The target is the acyl carrier protein of Anaerosolibacter carboniphilus.

Target sequence: MLRNTTIKEMIQKSFDSLYESGMIENKIIATDDTVLIGPGSELDSVAFVTLFVDIEDRLRVETNEEIYLVLNEIHDFNPKENYLTVSVLIAFIENLLDGMR

Starting nanobody (the binder), numbered sequentially rather than by an antibody scheme: QVQLVESGGGSVQAGGSLRLSCAASGVKLSQYDTGWFRQAPGKQREFVAAIIESTGDTYYADSVKGRFTITRDNAKNTMYLQMDSLKPEDTAVYYCNALDLGGDAPGWLYWGQGTQVTVSS

Co-folded model of the target and the binder:
Amino acid sequence: MLRNTTIKEMIQKSFDSLYESGMIENKIIATDDTVLIGPGSELDSVAFVTLFVDIEDRLRVETNEEIYLVLNEIHDFNPKENYLTVSVLIAFIENLLDGMR
Amino acid sequence: QVQLVESGGGSVQAGGSLRLSCAASGVKLSQYDTGWFRQAPGKQREFVAAIIESTGDTYYADSVKGRFTITRDNAKNTMYLQMDSLKPEDTAVYYCNALDLGGDAPGWLYWGQGTQVTVSS
């Protein structure tokens, strides 16, 4: 199912949902350099958790699997950085999906 | 080992009240932004309420403003959601969370297992 949809497009849909709901004041474009946690992030705590929940839900729909985005595991996936970008999140999701094959 | 455990859910008639608790162990909630989300059958999880640790500010979803109150008791390491004037559309599994965007704590985001709230007409 997910094979026909890019993970970045899914993340963009989640950002768009946040904007449409009023969780963020401005549209955010999902690029490899977009910061989710750390300096330069446009997300407060409420928006960030809502974003992750929305991405998780989209992943569960696309894969029909119980998928959890465990932030501690994502942090351990990129241990040298105190911040999280869209590119790191995409790489983590790709790794997670490959483990399911 | 970090755990968040919700309790206080149950069944209540519309117009009634419930108080949910989120007891934490392995971390001090006073060091985290904390909040509640809920998920109704067939719907995505949605934001309900939050406390920002650095400022003490509280935030509520429009659907619950004026009816729900989020609080925290640091001495008990427990967060609460007081739910008044309950409606059938409040029926959902309620989850608490704790988030540290600073990246200094062990782990950035923790979730509880959820507690069911059912509001009948």
């Amino acid at each position: 199912m997910l094979r026909n949809t890019t993970i970045k497009e899914m993340i963009q849909k989640s950002f768009d949902s946040l904007y449409e709901s009023g969780m963020i004041e401005n549209k955010i474009i999902a690029t490899d350099d977009t910061v989710l946690i750390g300096p330069g992030s446009e997300l407060d705590s409420v928006a960030f958790v809502t974003l992750f929940v929305d991405i998780e839900d989209r992943l569960r729909v696309e894969t029909n699997e119980e998928i959890y985005l465990v932030l501690n595991e994502i942090h351990d996936f990129n241990p040298k950085e105190n911040y999280l970008t869209v590119s790191v999140l995409i790489a983590f999701i790709e790794n997670l999906l490959d483990g399911m094959r | 080992q970090v755990q968040l455990v919700e309790s206080g859910g149950g069944s209540v008639q519309a117009g009634g009240s419930l108080r949910l608790s989120c007891a934490a162990s392995g971390v001090k909630l006073s060091q985290y932004d904390t909040g509640w989300f809920r998920q109704a059958p067939g719907k995505q999880r949605e934001f309900v309420a939050a406390i920002i640790e650095s400022t003490g500010d509280t935030y509520y979803a429009d659907s619950v403003k004026g009816r729900f109150t989020i609080t925290r008791d640091n001495a008990k390491n427990t967060m609460y959601l007081q739910m008044d004037s309950l409606k059938p559309e409040d029926t959902a599994v309620y989850y608490c969370n704790a988030l540290d965007l600073g990246g200094d704590a062990p782990g950035w985001l923790y979730w509880g297992q959820g507690t069911q709230v059912t509001v009948s007409s």

All structures and binding effects described here are computed predictions, and none has been measured.

## Mutant 1

The binder's Asn97, in CDR3, only grazes Val49 on a target helix. With Asn97Phe, the nanobody is predicted to bind far more tightly than the starting design, and this mutant becomes the reference. Phe97 packs against Val49, probably because a large nonpolar ring covers that hydrophobic side chain better than a small amide does. Elsewhere, the binder's Trp108 reaches target Ile74, and its Leu109 gains a backbone hydrogen bond to target Asn72.

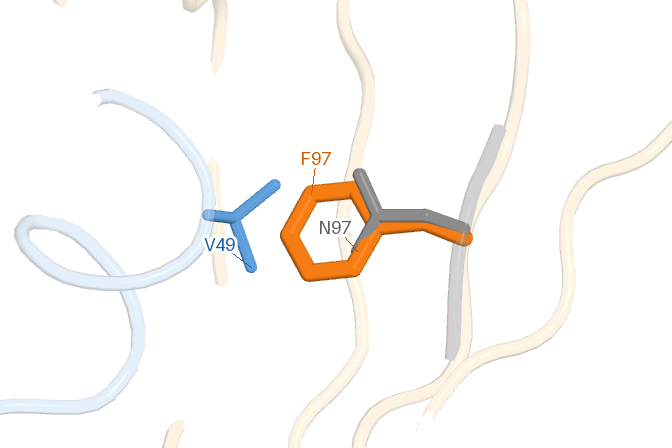
Asn97Phe beside target Val49, with the old side chain in gray, the new one in orange and the target in blue. Each close-up shows one of several predicted models, with close polar atoms joined by dashes; some don't hold up in repeat predictions, and the text doesn't count them.

## Mutant 2

Phe97Asp replaces the binder ring that rests on target Val49. Predicted binding is much weaker, so Phe97 stays. Asp97 hardly reaches Val49, and other contacts shift, with the binder losing packing on target Ile37, Phe48 and Val53 while gaining some elsewhere. A short, charged side chain likely suits this nonpolar spot poorly, since it is costly to shield from water.

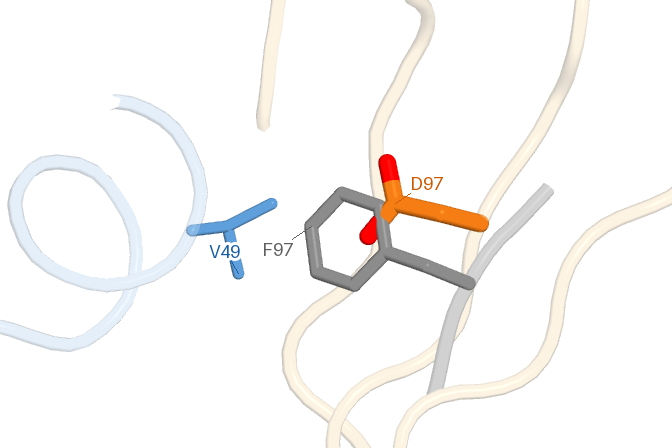
Phe97Asp with target Val49.

## Mutant 3

Asp33Gly removes a CDR1 side chain that packs on and hydrogen-bonds to target Ser45, while Tyr110Phe changes a CDR3 residue that brushes target Asn72. By the model, this mutant is less likely to bind than the reference. Gly33 scarcely meets Ser45, Phe110 has no stable contact, and the binder's Trp108 and Leu109 lose their backbone hydrogen bonds to Asn72. New CDR2 packing on target Asp44 and Val46 apparently does not compensate, though neither mutation can be blamed alone.

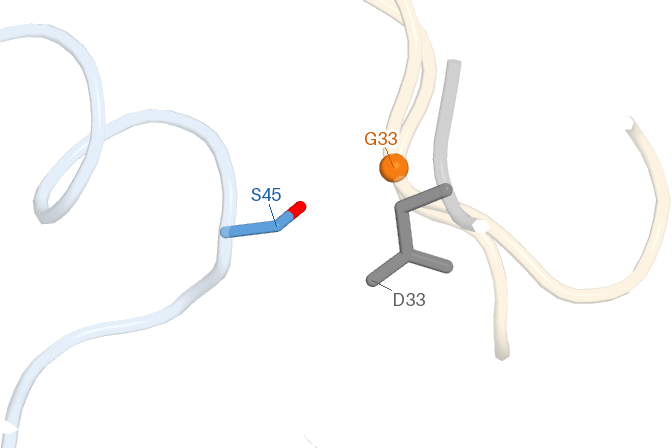
Asp33Gly with target Ser45.

## Mutant 4

Asp33Glu, Ala50Gln and Phe97Val alter the binder's hydrogen bond to target Ser45, a marginal CDR2 contact with target Val46, and the packing on target Val49, respectively. The combination is far less likely to bind, by the model. No reliable pose emerges, so new contacts cannot be assigned. Crowding by the longer side chains and poorer coverage by valine are both possible causes.

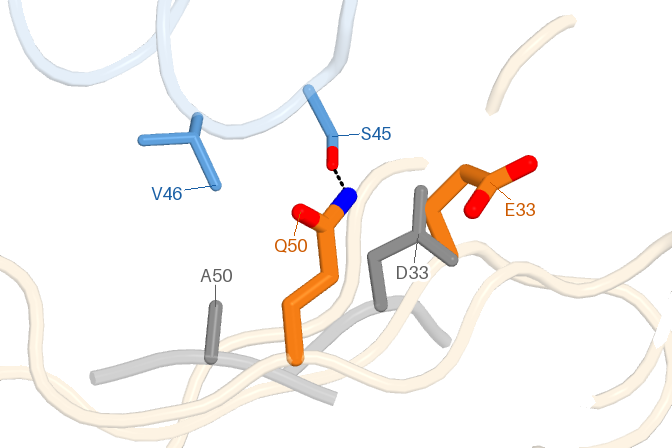
Asp33Glu and Ala50Gln with target Ser45 and Val46.

## Mutant 5

Gly102Arg and Leu109Gln both lie in CDR3. Gly102 lightly touches target Asn82, while Leu109 packs on target Phe52 and Leu71 and makes a backbone hydrogen bond to Asn72. The mutant is predicted to bind more weakly than the reference. Arg102 finds no lasting partner. Gln109 packs on Leu71 and hydrogen-bonds to its backbone, but gives up Phe52 and Asn72. A polar amide may fit this hydrophobic patch less well, although the arginine could also contribute.

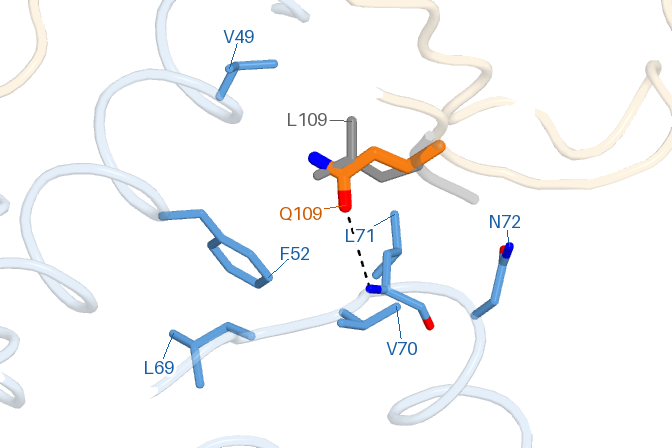
Leu109Gln with target Val49, Phe52, Leu71 and Asn72.

## Mutant 6

Gly102Ser and Leu109Met revisit the same binder positions, near target Asn82 and against target Phe52, Leu71 and Asn72. Predicted binding is essentially unchanged, and the reference stands. Ser102 gains a backbone hydrogen bond to Asn82, while Met109 keeps the packing but loses the bond to Asn72. Methionine's flexible, nonpolar chain seems a reasonable substitute for leucine here.

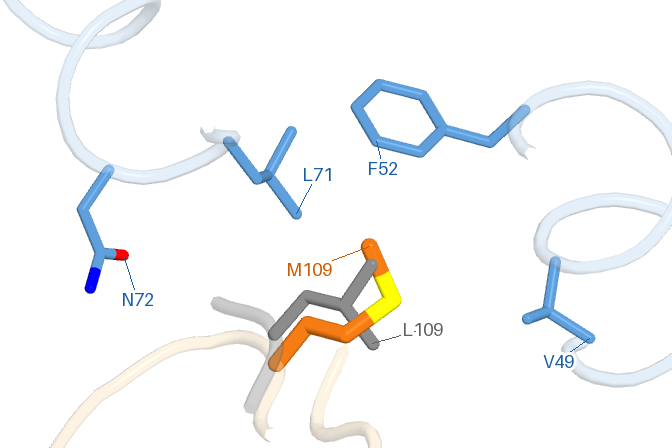
Leu109Met with target Val49, Phe52, Leu71 and Asn72.

## Mutant 7

Leu101Tyr changes a CDR3 residue lying on target Ile37 and Phe48. Trp108Ser removes a large ring that packs on target Ile37, Leu71, Ile74, His75 and Leu84, at a position with a backbone hydrogen bond to Asn72. The pair is predicted to bind more tightly and becomes the reference. Tyr101 extends its packing to target Leu43, Asp44 and Ser45, and hydrogen-bonds to Ser41 and the backbones of Leu36 and Leu43. Ser108 hydrogen-bonds to Asn72. The tryptophan's broad contact is evidently dispensable here, but the gain cannot be divided between the mutations.

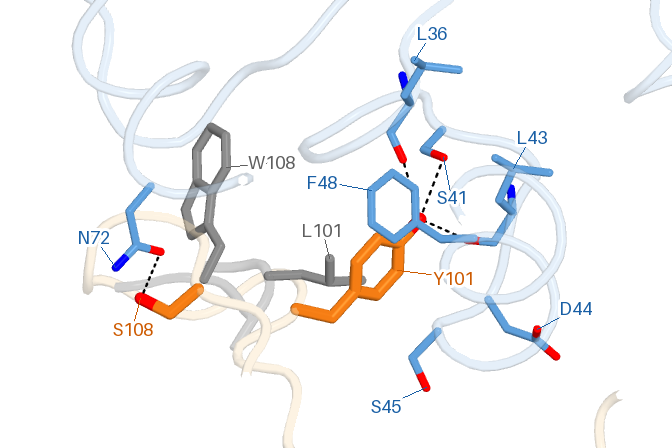
Leu101Tyr and Trp108Ser with target Leu36, Ser41, Leu43, Asp44, Ser45, Phe48 and Asn72.

## Mutant 8

Tyr101Phe and Ser108Leu remove the binder's hydroxyl groups from positions that hydrogen-bond to target Leu36, Ser41, Leu43 and Asn72. Ile52His changes a CDR2 residue at the fringe of target Ser45 and Val46. The model makes this mutant less likely to bind. Phe101 retains the ring's packing and Leu108 rests on Asn72, but their hydrogen bonds disappear, and His52 only skims Ser45. Keeping bulk against these polar groups without bonding to them may be unfavorable, though no mutation is isolated.

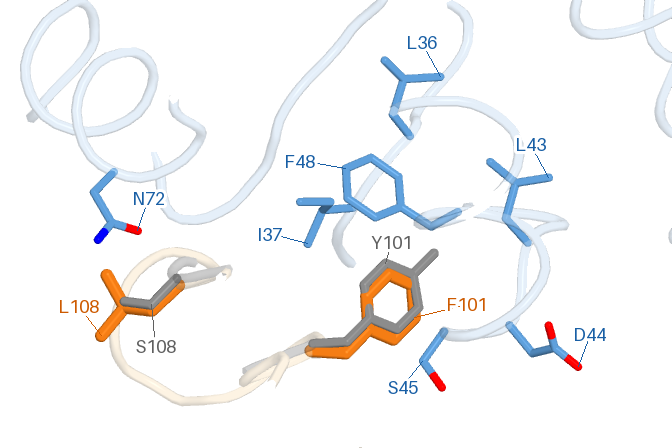
Tyr101Phe and Ser108Leu with target Leu36, Ile37, Leu43, Asp44, Ser45, Phe48 and Asn72.

## Mutant 9

Ala105Tyr enlarges a CDR3 residue that makes only faint contact with target Asn82. The mutant is about as likely to bind as the reference, by the model, and is not kept. Tyr105 packs on target Ile37, His75, Asn82, Tyr83 and Leu84, while the binder's Leu109 leaves target Phe52. That loss may offset the gain, and a larger contact area alone does not ensure tighter predicted binding.

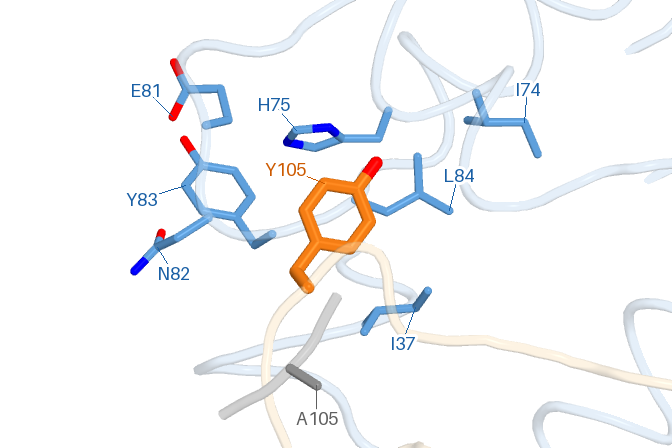
Ala105Tyr, with the old binder laid onto the new pose, near target Ile37, His75, Asn82, Tyr83 and Leu84.

## Mutant 10

Ser108Thr and Leu109Val introduce beta-branched side chains where the binder hydrogen-bonds to target Asn72 and packs on target Val49, Phe52 and Leu71. Binding is predicted to be far weaker. Thr108 preserves the hydrogen bond, but Val109 holds no persistent contact, and the binder's Tyr101 loses its bonds to target Leu36 and Ser41. Valine may be too short for the patch, or the adjacent branched residues may reshape the loop.

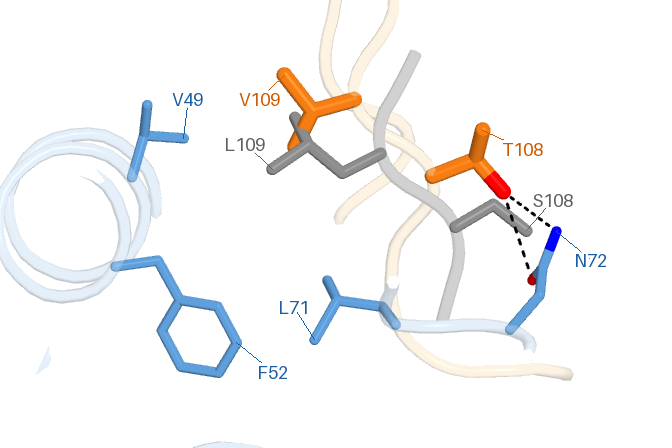
Ser108Thr and Leu109Val with target Val49, Phe52, Leu71 and Asn72.

## Mutant 11

Tyr101Arg replaces the binder ring that spans target Ile37, Leu43, Asp44, Ser45 and Phe48, and Tyr110Asn changes a residue at the edge of target Asn72. The predicted affinity stays about the same, so the reference is retained. Arg101 packs on Asp44 and Ser45 and keeps the bond to the Leu43 backbone, while Asn110 has no regular partner. New contacts, from binder Tyr59 to target Val46 and binder Gly103 to target Asn82, may balance the losses. Position 101 does not appear to require a ring.

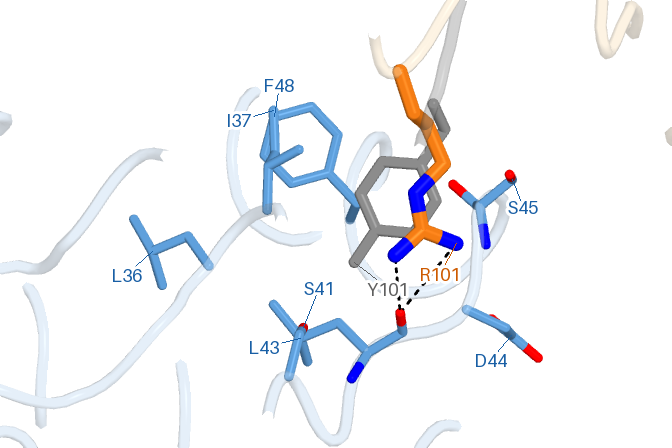
Tyr101Arg with target Leu36, Ile37, Ser41, Leu43, Asp44, Ser45 and Phe48.

## Mutant 12

Three CDR3 mutations are combined. Leu99Val shortens a side chain on target Ser45 and Phe48, Tyr101Leu restores the original residue in place of the hydrogen-bonding tyrosine, and Ala105Tyr again enlarges the residue near target Asn82. The mutant is more likely to bind, by the model, and becomes the reference.

Val99 packs on target Ser45 and Val49, Leu101 on Ser45 and Phe48, and Tyr105 on Ile37, His75, Asn82, Tyr83 and Leu84. The binder's Pro106 gains target Leu71 as its Leu109 leaves Leu71 and Phe52, and its Ser108 no longer bonds to Asn72. Because Ala105Tyr alone was neutral, the benefit seems to depend on the other mutations. Perhaps the smaller side chains let the loop settle around Tyr105.

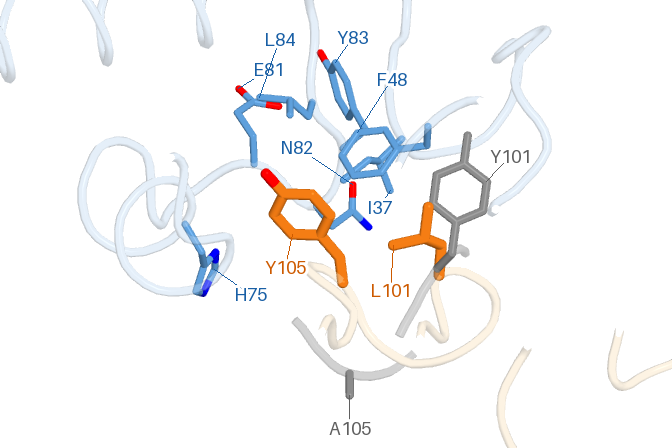
Tyr101Leu and Ala105Tyr with target Ile37, Phe48, His75, Asn82, Tyr83 and Leu84.

## Mutant 13

Ile52Ser changes a CDR2 residue that grazes target Val46, and Tyr105Arg replaces the ring lying among target Ile37, His75 and Asn82 to Leu84. Weaker binding is predicted. Ser52 has no consistent contact, Arg105 just reaches Asn82, and the binder's Pro106 loses target Leu71, although its Gly107 gains a backbone hydrogen bond to target His75. A flexible, charged chain probably fills this partly hydrophobic site less well than a ring, though Ser52 may share the cost.

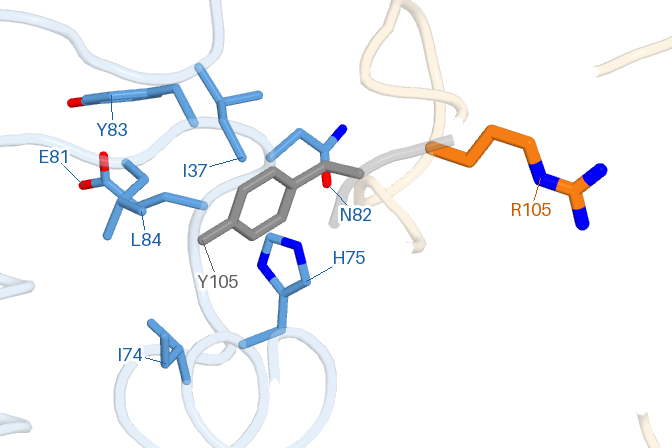
Tyr105Arg with target Ile37, His75, Asn82, Tyr83 and Leu84.

## Mutant 14

Phe97Met, Leu101Thr and Tyr105Pro alter the binder's packing on target Val49, on Ser45 and Phe48, and on the site around His75 and Tyr83, respectively. This mutant is much less likely to bind, by the model. Met97 and Thr101 keep the same partners, but Pro105 retains only His75. Lost ring packing is a plausible cause, as is a strained loop with proline at both 105 and 106.

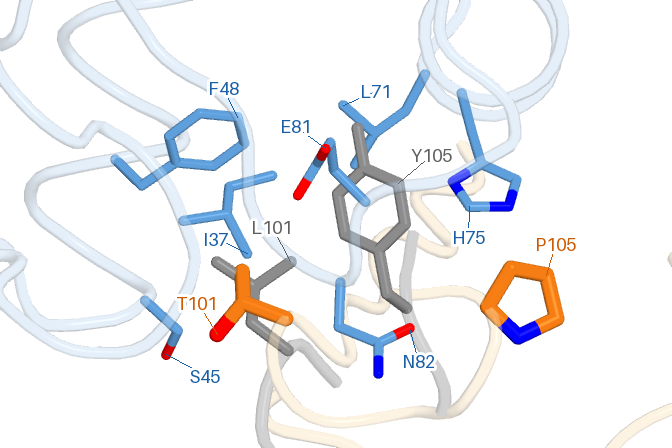
Tyr105Pro and Leu101Thr with target Ile37, Ser45, Phe48, His75 and Asn82.

## Mutant 15

Asp33Glu lengthens the binder's hydrogen-bonding partner for target Ser45, Pro106Val replaces a residue on target Leu71 and His75, and Leu109Met changes one on target Val49. The model predicts far weaker binding. Glu33 touches Ser45 without the hydrogen bond, Val106 loses stable contact, and Met109 packs on Val49 and Leu71. Since methionine was tolerated in mutant 6, the other two mutations are likelier causes: glutamate may overshoot the serine, and proline may help shape the loop.

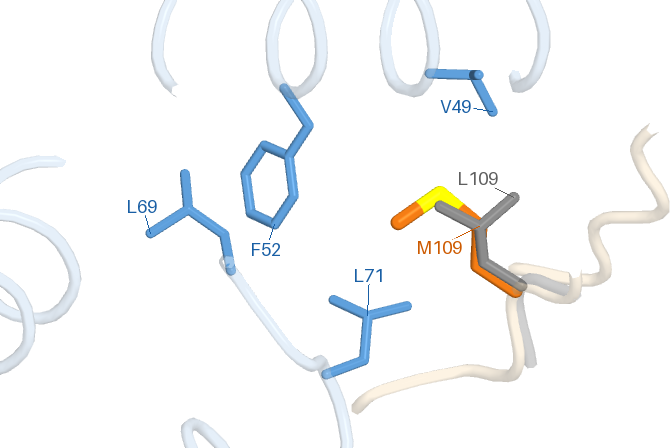
Leu109Met with target Val49, Phe52, Leu69 and Leu71.

## Mutant 16

Phe97Leu and Leu101Asn change binder residues that pack on target Val49 and on target Ser45 and Phe48, respectively. Predicted binding falls far below the reference. Leu97 still meets Val49, but Asn101 leaves Phe48 and barely reaches Ser45. The binder's framework Arg45 also loses its salt bridge to target Asp57, while its Tyr105 gains a hydrogen bond to the target's His75 backbone. Reduced hydrophobic coverage at either mutated position could underlie the result.

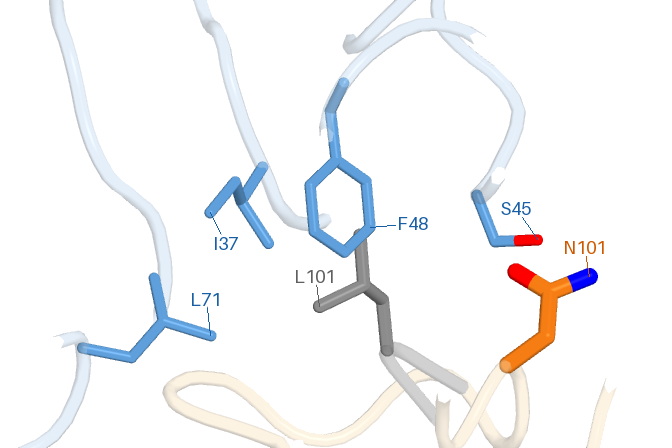
Phe97Leu's partner mutation, Leu101Asn, with target Ile37, Ser45, Phe48 and Leu71.

## What the predictions favor

The best design is mutant 12, which carries Asn97Phe, Leu99Val, Ala105Tyr and Trp108Ser. It has a confidently modelled interface and is predicted to bind far more tightly than the starting nanobody.

Final sequence: QVQLVESGGGSVQAGGSLRLSCAASGVKLSQYDTGWFRQAPGKQREFVAAIIESTGDTYYADSVKGRFTITRDNAKNTMYLQMDSLKPEDTAVYYCFAVDLGGDYPGSLYWGQGTQVTVSS

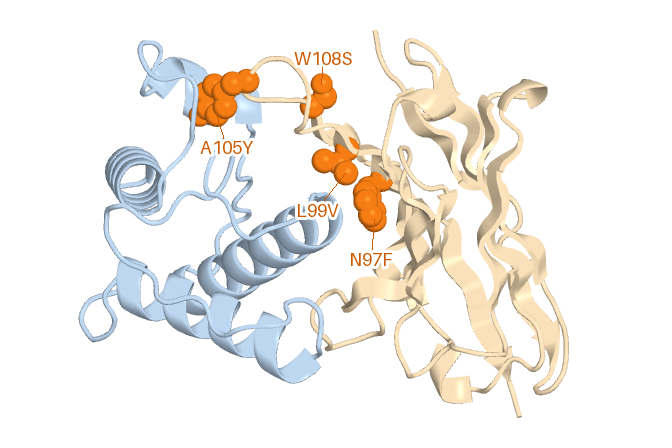
The final complex, with the target in pale blue, the binder in pale orange and side chains that differ from the start as orange spheres.

The predictions favor nonpolar coverage of the target helix bearing Val46, Phe48, Val49 and Val53. The clearest preference is for binder Phe97 on Val49, supported by Val99, Leu101 and Leu109, and by framework Phe37, Phe47 and Trp111, which were never varied. Binder Tyr105 and Pro106 cover the adjoining site around target Ile37, Leu71, His75 and Tyr83, with the tyrosine apparently useful only in a suitable loop. The binder's main polar anchors are Asp33, hydrogen-bonded to target Ser45, and the unvaried Arg45, salt-bridged to target Glu56 and Asp57. Binder position 108 can be small, and position 101 accepts leucine, tyrosine or arginine, depending on context.

The model disfavors aspartate or asparagine at binder position 97. With less certainty, because these mutations came in groups, it also argues against replacing Asp33 or Pro106, threonine or asparagine at 101, arginine or proline at 105, and glutamine or valine at 109.